# Mutating a nanobody against Microcystis cytidine deaminase

A glutamine on a helix of Microcystis cytidine deaminase sat at the heart of this site, and the starting nanobody reached it from both CDR1 and CDR2. Every verdict on binding below comes from a modelled interface, so structures and outcomes alike were computed, not measured.

Target sequence: MTLSDQERQQLCDTAREVAKLSYSPYSRFRVGAAVLTNKKIYAGTNVENASYGLSLCAERATLAQIIAAGDREVRAIAIACIDGVDKDDISQLTPCGACRQWIAELAPQAEIIICGTQQNYRFNLSDLLPFSFRF

Starting nanobody: QVQLQESGGGLVQAGGSLRLSCAASRSVVDKLVVNWYRQPPGMQRELVATIYSDGRLSYADSVKGRFTISRDRARNTVYLQMNSLKPEDTGVYYCNAYLFDRRRLVADIYWGQGTQVTVSS

Structure prediction before any mutation:
């Protein structure tokens, strides 16, 4: 079932609200994710580390929560940053490569929504990670 | 856990009106985001109207000016007033709702069972 623009906006609003809970003292770049399954909406934030390689993206934090809950039927993943990001440069908003691989593993059929200030941008995983690694 | 029950559907002639009700099993309608969806025969379910917990309203373009969503705290119910009905408004109407809990970072999604609306020409 395809989401409407209103449904996408509802997820984006949730992602923006939870981004306020982010731990991002170094970059000051607060990111939230809202993930819609058939049963629930889950949310999560980025968690930075002084060693940036140890930082956890909002997408991965939220997907880990969903797996632990046993809720595997992911329909959509909305991602929002509430700091310093130009709405016209979505390259600063799309998932990092690690998050793209996590989505490929755990939620490959999900619609990926990048929450801009003027509009929301939609992708399938294959748009962002063609020929993803699989066993 | 919240249970939702729709009522008020039926057969009506084009140009007529109906009011749908979505009754919640607990006194929580102020805290919910409540959506009305419809599913036309043989088509995908589509979002029609939303009432947010803070009272903001949103409508699909196809129903703006004809449909009004509202809530009644005393009756723990959300309504969809549908005026100037057209044959293309025919379908099963569902309410759904969620309450986002910021501390748990989760919202459960609740669906009603649906009520049939048929608009004859």
């Amino acid at each position: 079932m395809t989401l409407s623009d209103q449904e996408r906006q509802q997820l984006c609003d949730t992602a923006r609200e939870v981004a306020k809970l982010s731990y991002s003292p170094y970059s000051r770049f607060r990111v939230g994710a809202a993930v819609l399954t058939n049963k629930k909406i889950y949310a999560g934030t980025n968690v930075e580390n002084a060693s940036y390689g140890l930082s956890l993206c909002a997408e991965r934090a939220t997907l880990a929560q969903i797996i632990a809950a046993g809720d595997r039927e992911v329909r959509a993943i909305a991602i929002a940053c509430i700091d310093g990001v130009d709405k016209d440069d979505i390259s600063q908003l799309t998932p990092c490569g690690a998050c793209r691989q996590w989505i490929a593993e755990l939620a490959p059929q999900a619609e990926i929504i990048i929450c801009g200030t003027q509009q929301n941008y939609r992708f399938n995983l294959s748009d962002l990670l063609p020929f993803s690694f699989r066993f | 856990q919240v249970q939702l029950q729709e009522s008020g559907g039926g057969l009506v002639q084009a140009g007529g009106s109906l009011r749908l009700s979505c009754a919640a099993s607990r006194s929580v309608v102020d805290k919910l985001v409540v959506n009305w969806y419809r599913q036309p025969p043989g088509m995908q379910r589509e979002l029609v109207a939303t009432i947010y917990s803070d009272g903001r309203l949103s409508y699909a373009d196809s129903v703006k000016g004809r449909f009004t969503i509202s809530r009644d705290r005393a009756r723990n119910t959300v309504y969809l007033q549908m005026n100037s009905l057209k044959p293309e408004d025919t379908g099963v109407y569902y309410c759904n709702a969620y309450l986002f809990d910021r501390r748990r970072l989760v919202a459960d999604i609740y669906w009603g069972q649906g009520t049939q609306v048929t608009v004859s020409s």

Numbering is sequential along each chain, without an antibody numbering scheme, and all mutations were in the nanobody.

That glutamine was the target's Q10, hydrogen-bonded by the nanobody's N35 and T50. Nearby, the framework lay against the target's Q6 and E7. CDR3 ran alongside a target strand, with L105, A107 and I109 making backbone hydrogen bonds to the target's A43, I41 and K39, respectively. Each candidate was built on the best design so far and compared with it.

## R102T

R102T ranked about the same as the starting design and was not kept. In CDR3, R102 had only grazed the target's E17 and L21, and threonine packed against E17. The shorter, neutral side chain apparently traded one modest contact for another.

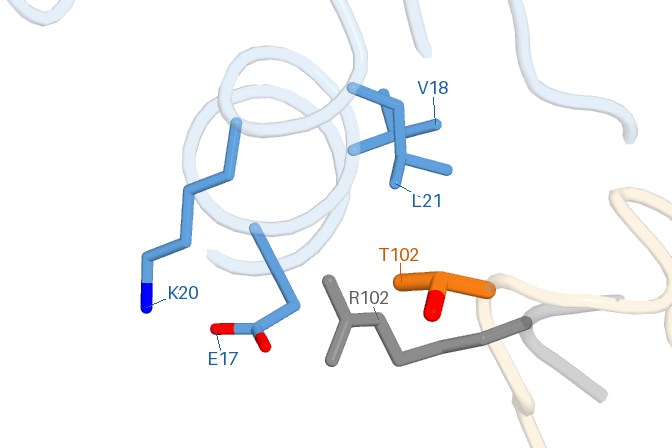
R102T near target E17 and L21, with the old side chain in gray, the new one in orange and target residues in blue. Each close-up shows one of several predicted models, with close polar atoms joined by dashes; the discussion ignores those that don't recur across predictions.

## Y52F

Y52F was predicted to bind far worse. The CDR2 tyrosine had rested against the target's Q10, but with phenylalanine no reliable binding pose emerged. Only the hydroxyl was removed, so its polarity may matter beside this polar helix face, although no hydrogen bond from it had been identified.

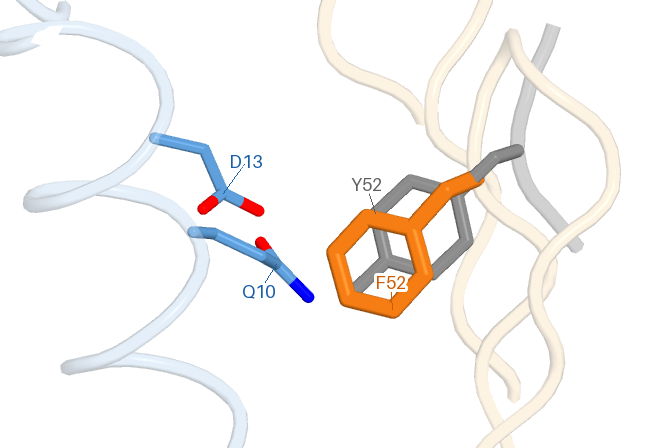
Y52F with target Q10 and D13.

## S58R

This candidate, S58R, ranked lower. The CDR2 serine had hydrogen-bonded to the target's Q6. Arginine instead packed on the target's Q9 and formed a salt bridge with D13, which the nanobody's Y52 now also touched. An exposed ion pair competes with water, and this one apparently did not repay the lost hydrogen bond.

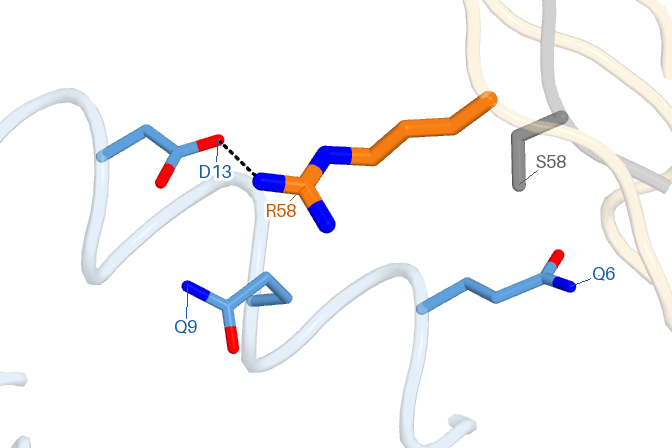
S58R with target Q6, Q9 and D13.

## A107L

With A107L, predicted binding fell sharply. A107 in CDR3 had paired its backbone with the target's I41, and the leucine version had no dependable pose. Leucine can make the same backbone bonds, so its bulk probably kept the strands from closing together.

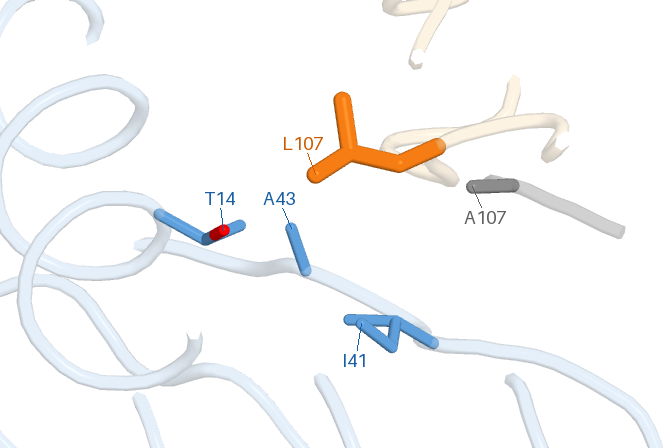
A107L with target T14, I41 and A43.

## Y98N and F100Y

Together, Y98N and F100Y ranked far lower, and the model could not place the nanobody with confidence. Y98 had covered the target's I41, while F100 lay against T14, V18 and A43. Both CDR3 mutations brought more polar character to a largely hydrophobic patch, but this candidate could not separate their effects.

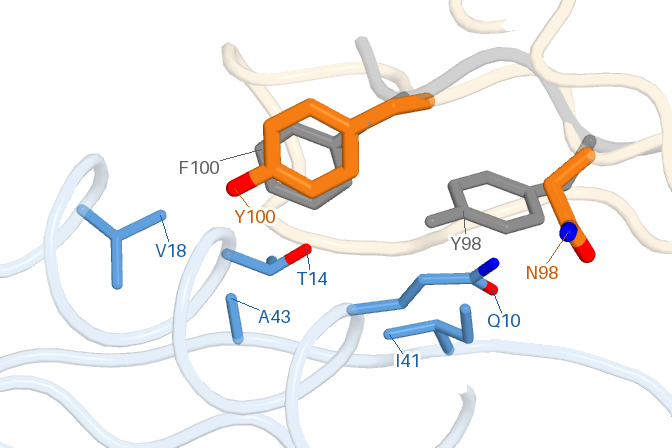
Y98N and F100Y overlaid on the earlier design's pose, with target T14, V18, I41 and A43.

## L99E

L99E ranked higher and became the best design so far. Neither leucine nor glutamate at this CDR3 position touched the target consistently, so the contacts do not explain the gain. An effect on loop shape or overall charge is possible.

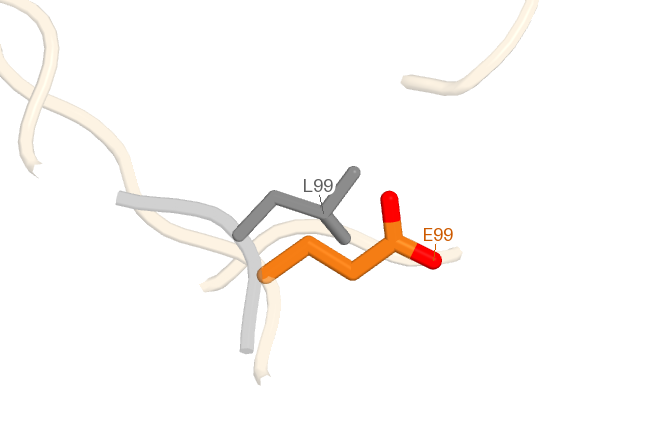
L99E, with no target residue close enough to draw.

## Y98S

On the new L99E background, Y98S was predicted to bind much worse. Serine is far too short to replace the ring that had covered the target's I41, and no convincing pose remained. That suggests the loss of tyrosine could have been enough to sink the earlier Y98N pair.

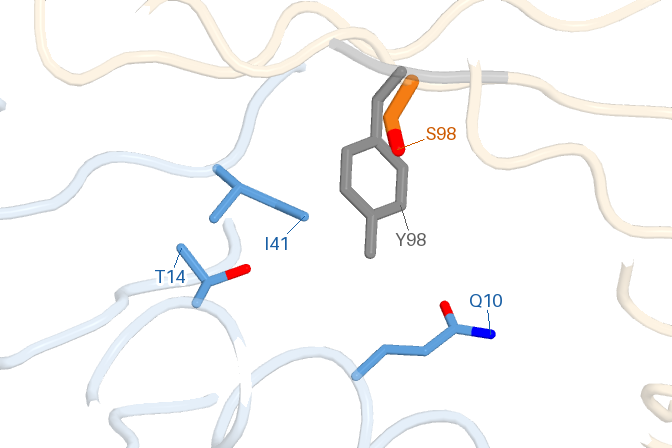
Y98S with target Q10, T14 and I41.

## Y98R

Y98R ranked far below the best design so far, again without a trustworthy pose. Arginine has the length that serine lacks, but it offers a charged tip where tyrosine had laid a ring on the target's I41. Size alone seemed insufficient here.

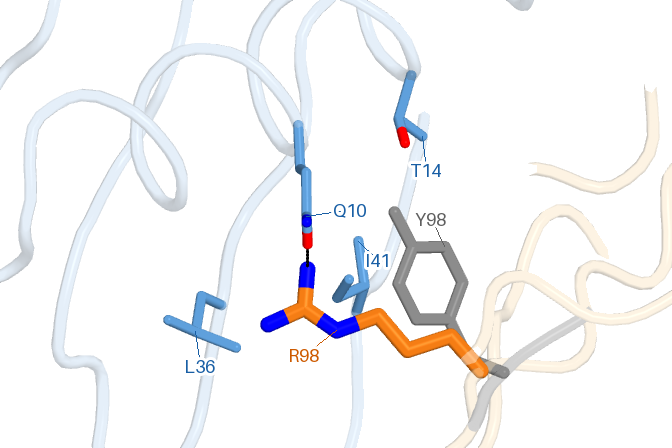
Y98R with target Q10, T14, L36 and I41.

## L105I

Predicted binding was far worse with L105I. L105 in CDR3 had made a backbone hydrogen bond with the target's A43, whereas the isoleucine version could not be placed reliably. The two residues are isomers, but isoleucine branches right beside the backbone, which may have crowded the strand pairing.

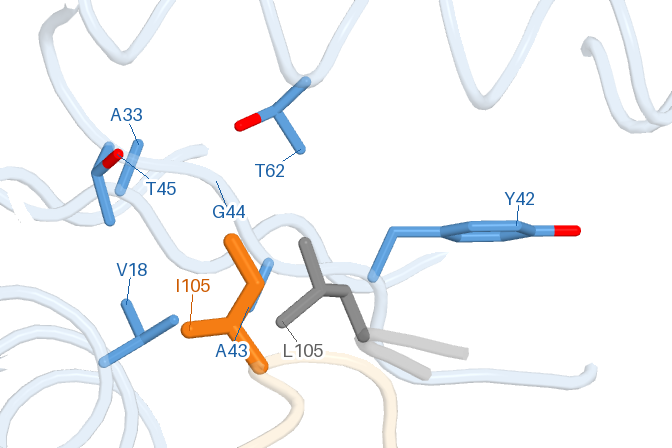
L105I overlaid on the earlier design's pose, with target V18, Y42, A43 and G44.

## R56H and I109L

The combination of R56H and I109L ranked lower. In CDR2, R56 had formed a salt bridge with the target's D13, and the shorter, mostly neutral histidine made no lasting contact. In CDR3, leucine preserved isoleucine's backbone bond to the target's K39 and its packing on K39, K40 and I41. The lost salt bridge is the likelier cause, though neither mutation was tried alone.

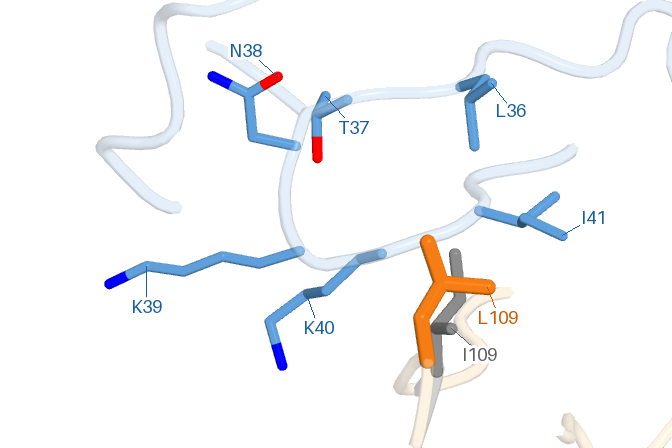
I109L with target K39, K40 and I41.

## A107V

A107V was predicted to bind far worse. The alanine's backbone pairing with the target's I41 gave way to an uncertain pose. Valine normally suits strands well, so its result, like leucine's, suggests too little room for a larger side chain.

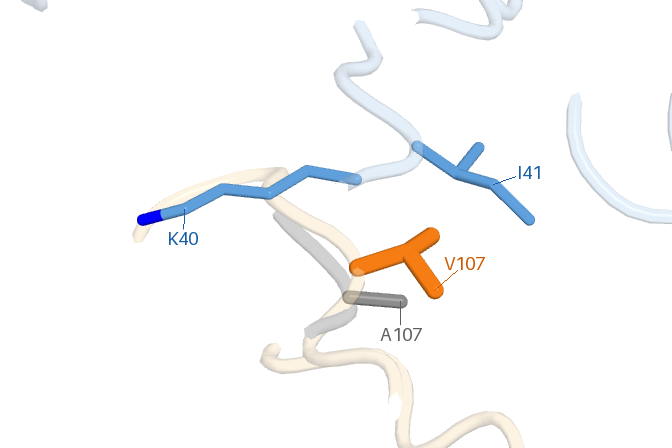
A107V overlaid on the earlier design's pose, with target K40 and I41.

## F100L

F100L came out lower in the ranking. Phenylalanine had spanned the target's T14, V18 and A43, but leucine reached only T14. The nanobody also lost the hydrogen bond from S58 to the target's Q6 and a salt bridge that R102 had by then formed with the target's E17. Losing reach toward the strand may have shifted the wider interface.

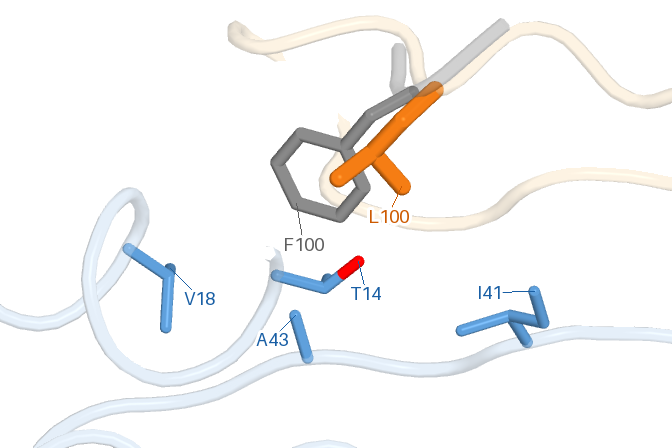
F100L with target T14, V18, I41 and A43.

## F100M and R103E

F100M with R103E was predicted to bind better, and both were carried forward. Methionine gave up phenylalanine's contacts with the target's T14 and V18, kept A43 and added I41. Its long, flexible chain may fit the strand in a way that leucine's could not. Position 103, also in CDR3, had no persistent target contact before or after its charge reversal. Neither mutation can be credited on its own.

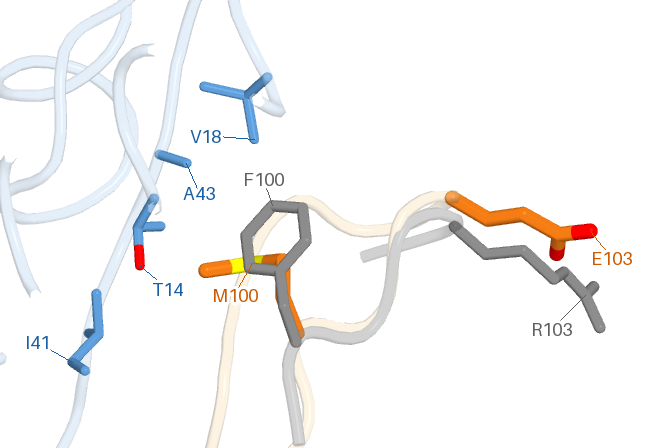
F100M and R103E with target T14, V18, I41 and A43.

## N35L

N35L ranked far lower. The CDR1 asparagine had hydrogen-bonded to the target's Q10, and with leucine there was no credible pose. Leucine is similar in size but has no polar group on its side chain, so it probably left the glutamine's amide short of a partner.

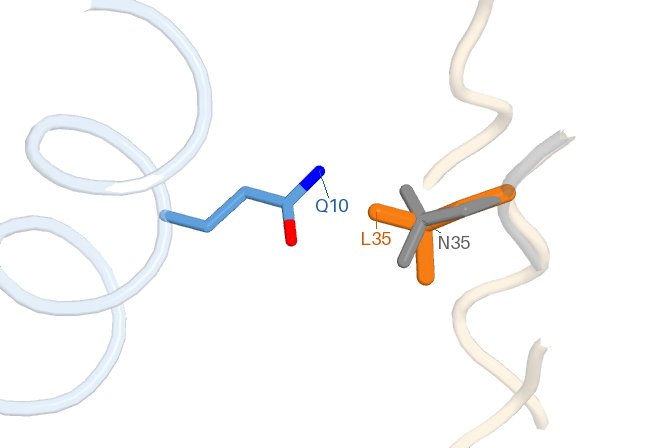
N35L overlaid on the earlier design's pose, with target Q10.

## Y52K and R56E

Pairing Y52K with R56E made predicted binding much worse. Lysine formed a salt bridge with the target's D13 in place of tyrosine's packing on Q10, while glutamate lost arginine's bridge to D13 and made no regular contact. Supplying the positive charge from another position was not enough. Either the missing tyrosine or the new acid near D13 could have been responsible.

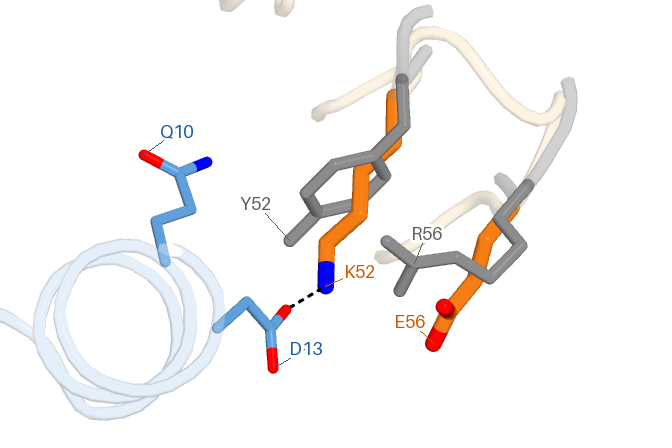
Y52K and R56E with target Q10 and D13.

## Y59D

Y59D left the ranking essentially unchanged and was not adopted. Tyrosine and aspartate at this CDR2 position each just brushed the target's Q6, which probably explains why such a large chemical change mattered so little.

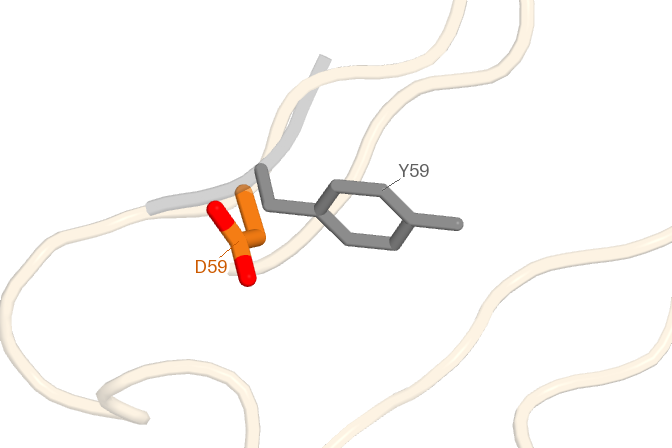
Y59D, with no target residue close enough to draw.

## V28N

V28N ranked higher and was kept. Neither residue at this CDR1 position held a contact with the target. Elsewhere, the backbone of framework residue A60 gained a hydrogen bond to the target's Q6. A small shift in pose could account for that, but the contacts do not show how the mutation would cause it.

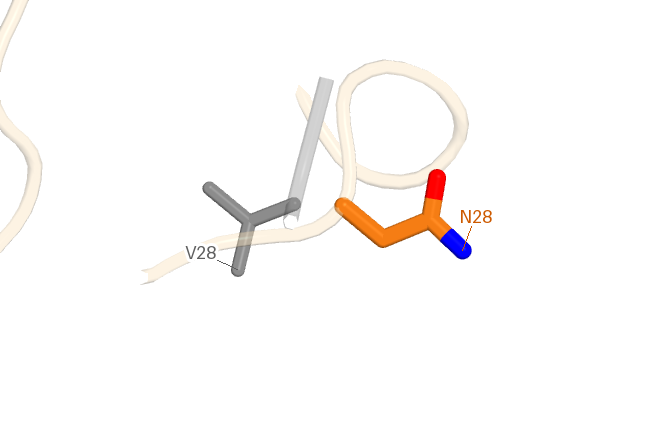
V28N, with no target residue close enough to draw.

## The resulting design

The overall best design carried V28N, L99E, F100M and R103E. It was predicted to bind far better than the start, with moderate confidence in the modelled interface. Among the mutated residues, only M100 made steady contact with the target.

Final nanobody: QVQLQESGGGLVQAGGSLRLSCAASRSNVDKLVVNWYRQPPGMQRELVATIYSDGRLSYADSVKGRFTISRDRARNTVYLQMNSLKPEDTGVYYCNAYEMDRERLVADIYWGQGTQVTVSS

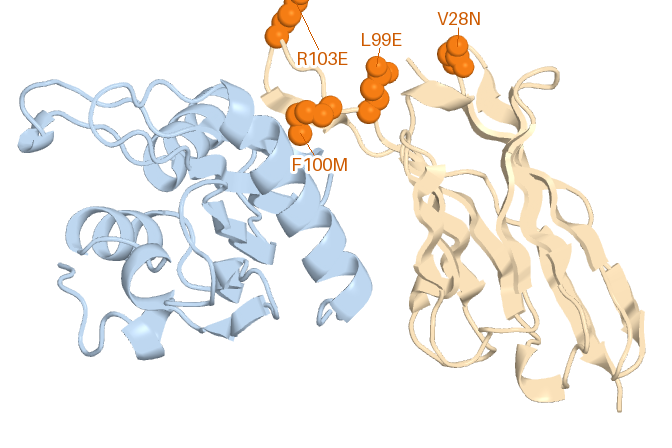
The whole final complex, with the target in pale blue, the nanobody in pale orange and the side chains that differ from the start as orange spheres.

## What this target wants from a binder

Along the target's K39 to A43 stretch, the predictions favor close backbone pairing by CDR3, with leucine at nanobody position 105 and a small alanine at 107. They favor tyrosine at 98 over the target's I41, and a hydrophobic residue at 100 that reaches A43, as phenylalanine and methionine did. The nanobody's D108 also kept its salt bridge to the target's K40, though it was never varied.

On the helix, the predictions favor polar partners: the nanobody's N35 and Y52 around the target's Q10, S58 at Q6, and probably R56 at D13. Nanobody positions 59 and 102 tolerated the substitutions tried, and positions without direct contacts, such as 28 and 99, were worth exploring.

The models argue against extra bulk at 107, branching next to the backbone at 105, replacing either tyrosine at 52 or 98, and giving up an established hydrogen bond for a hydrophobic side chain or a new exposed salt bridge.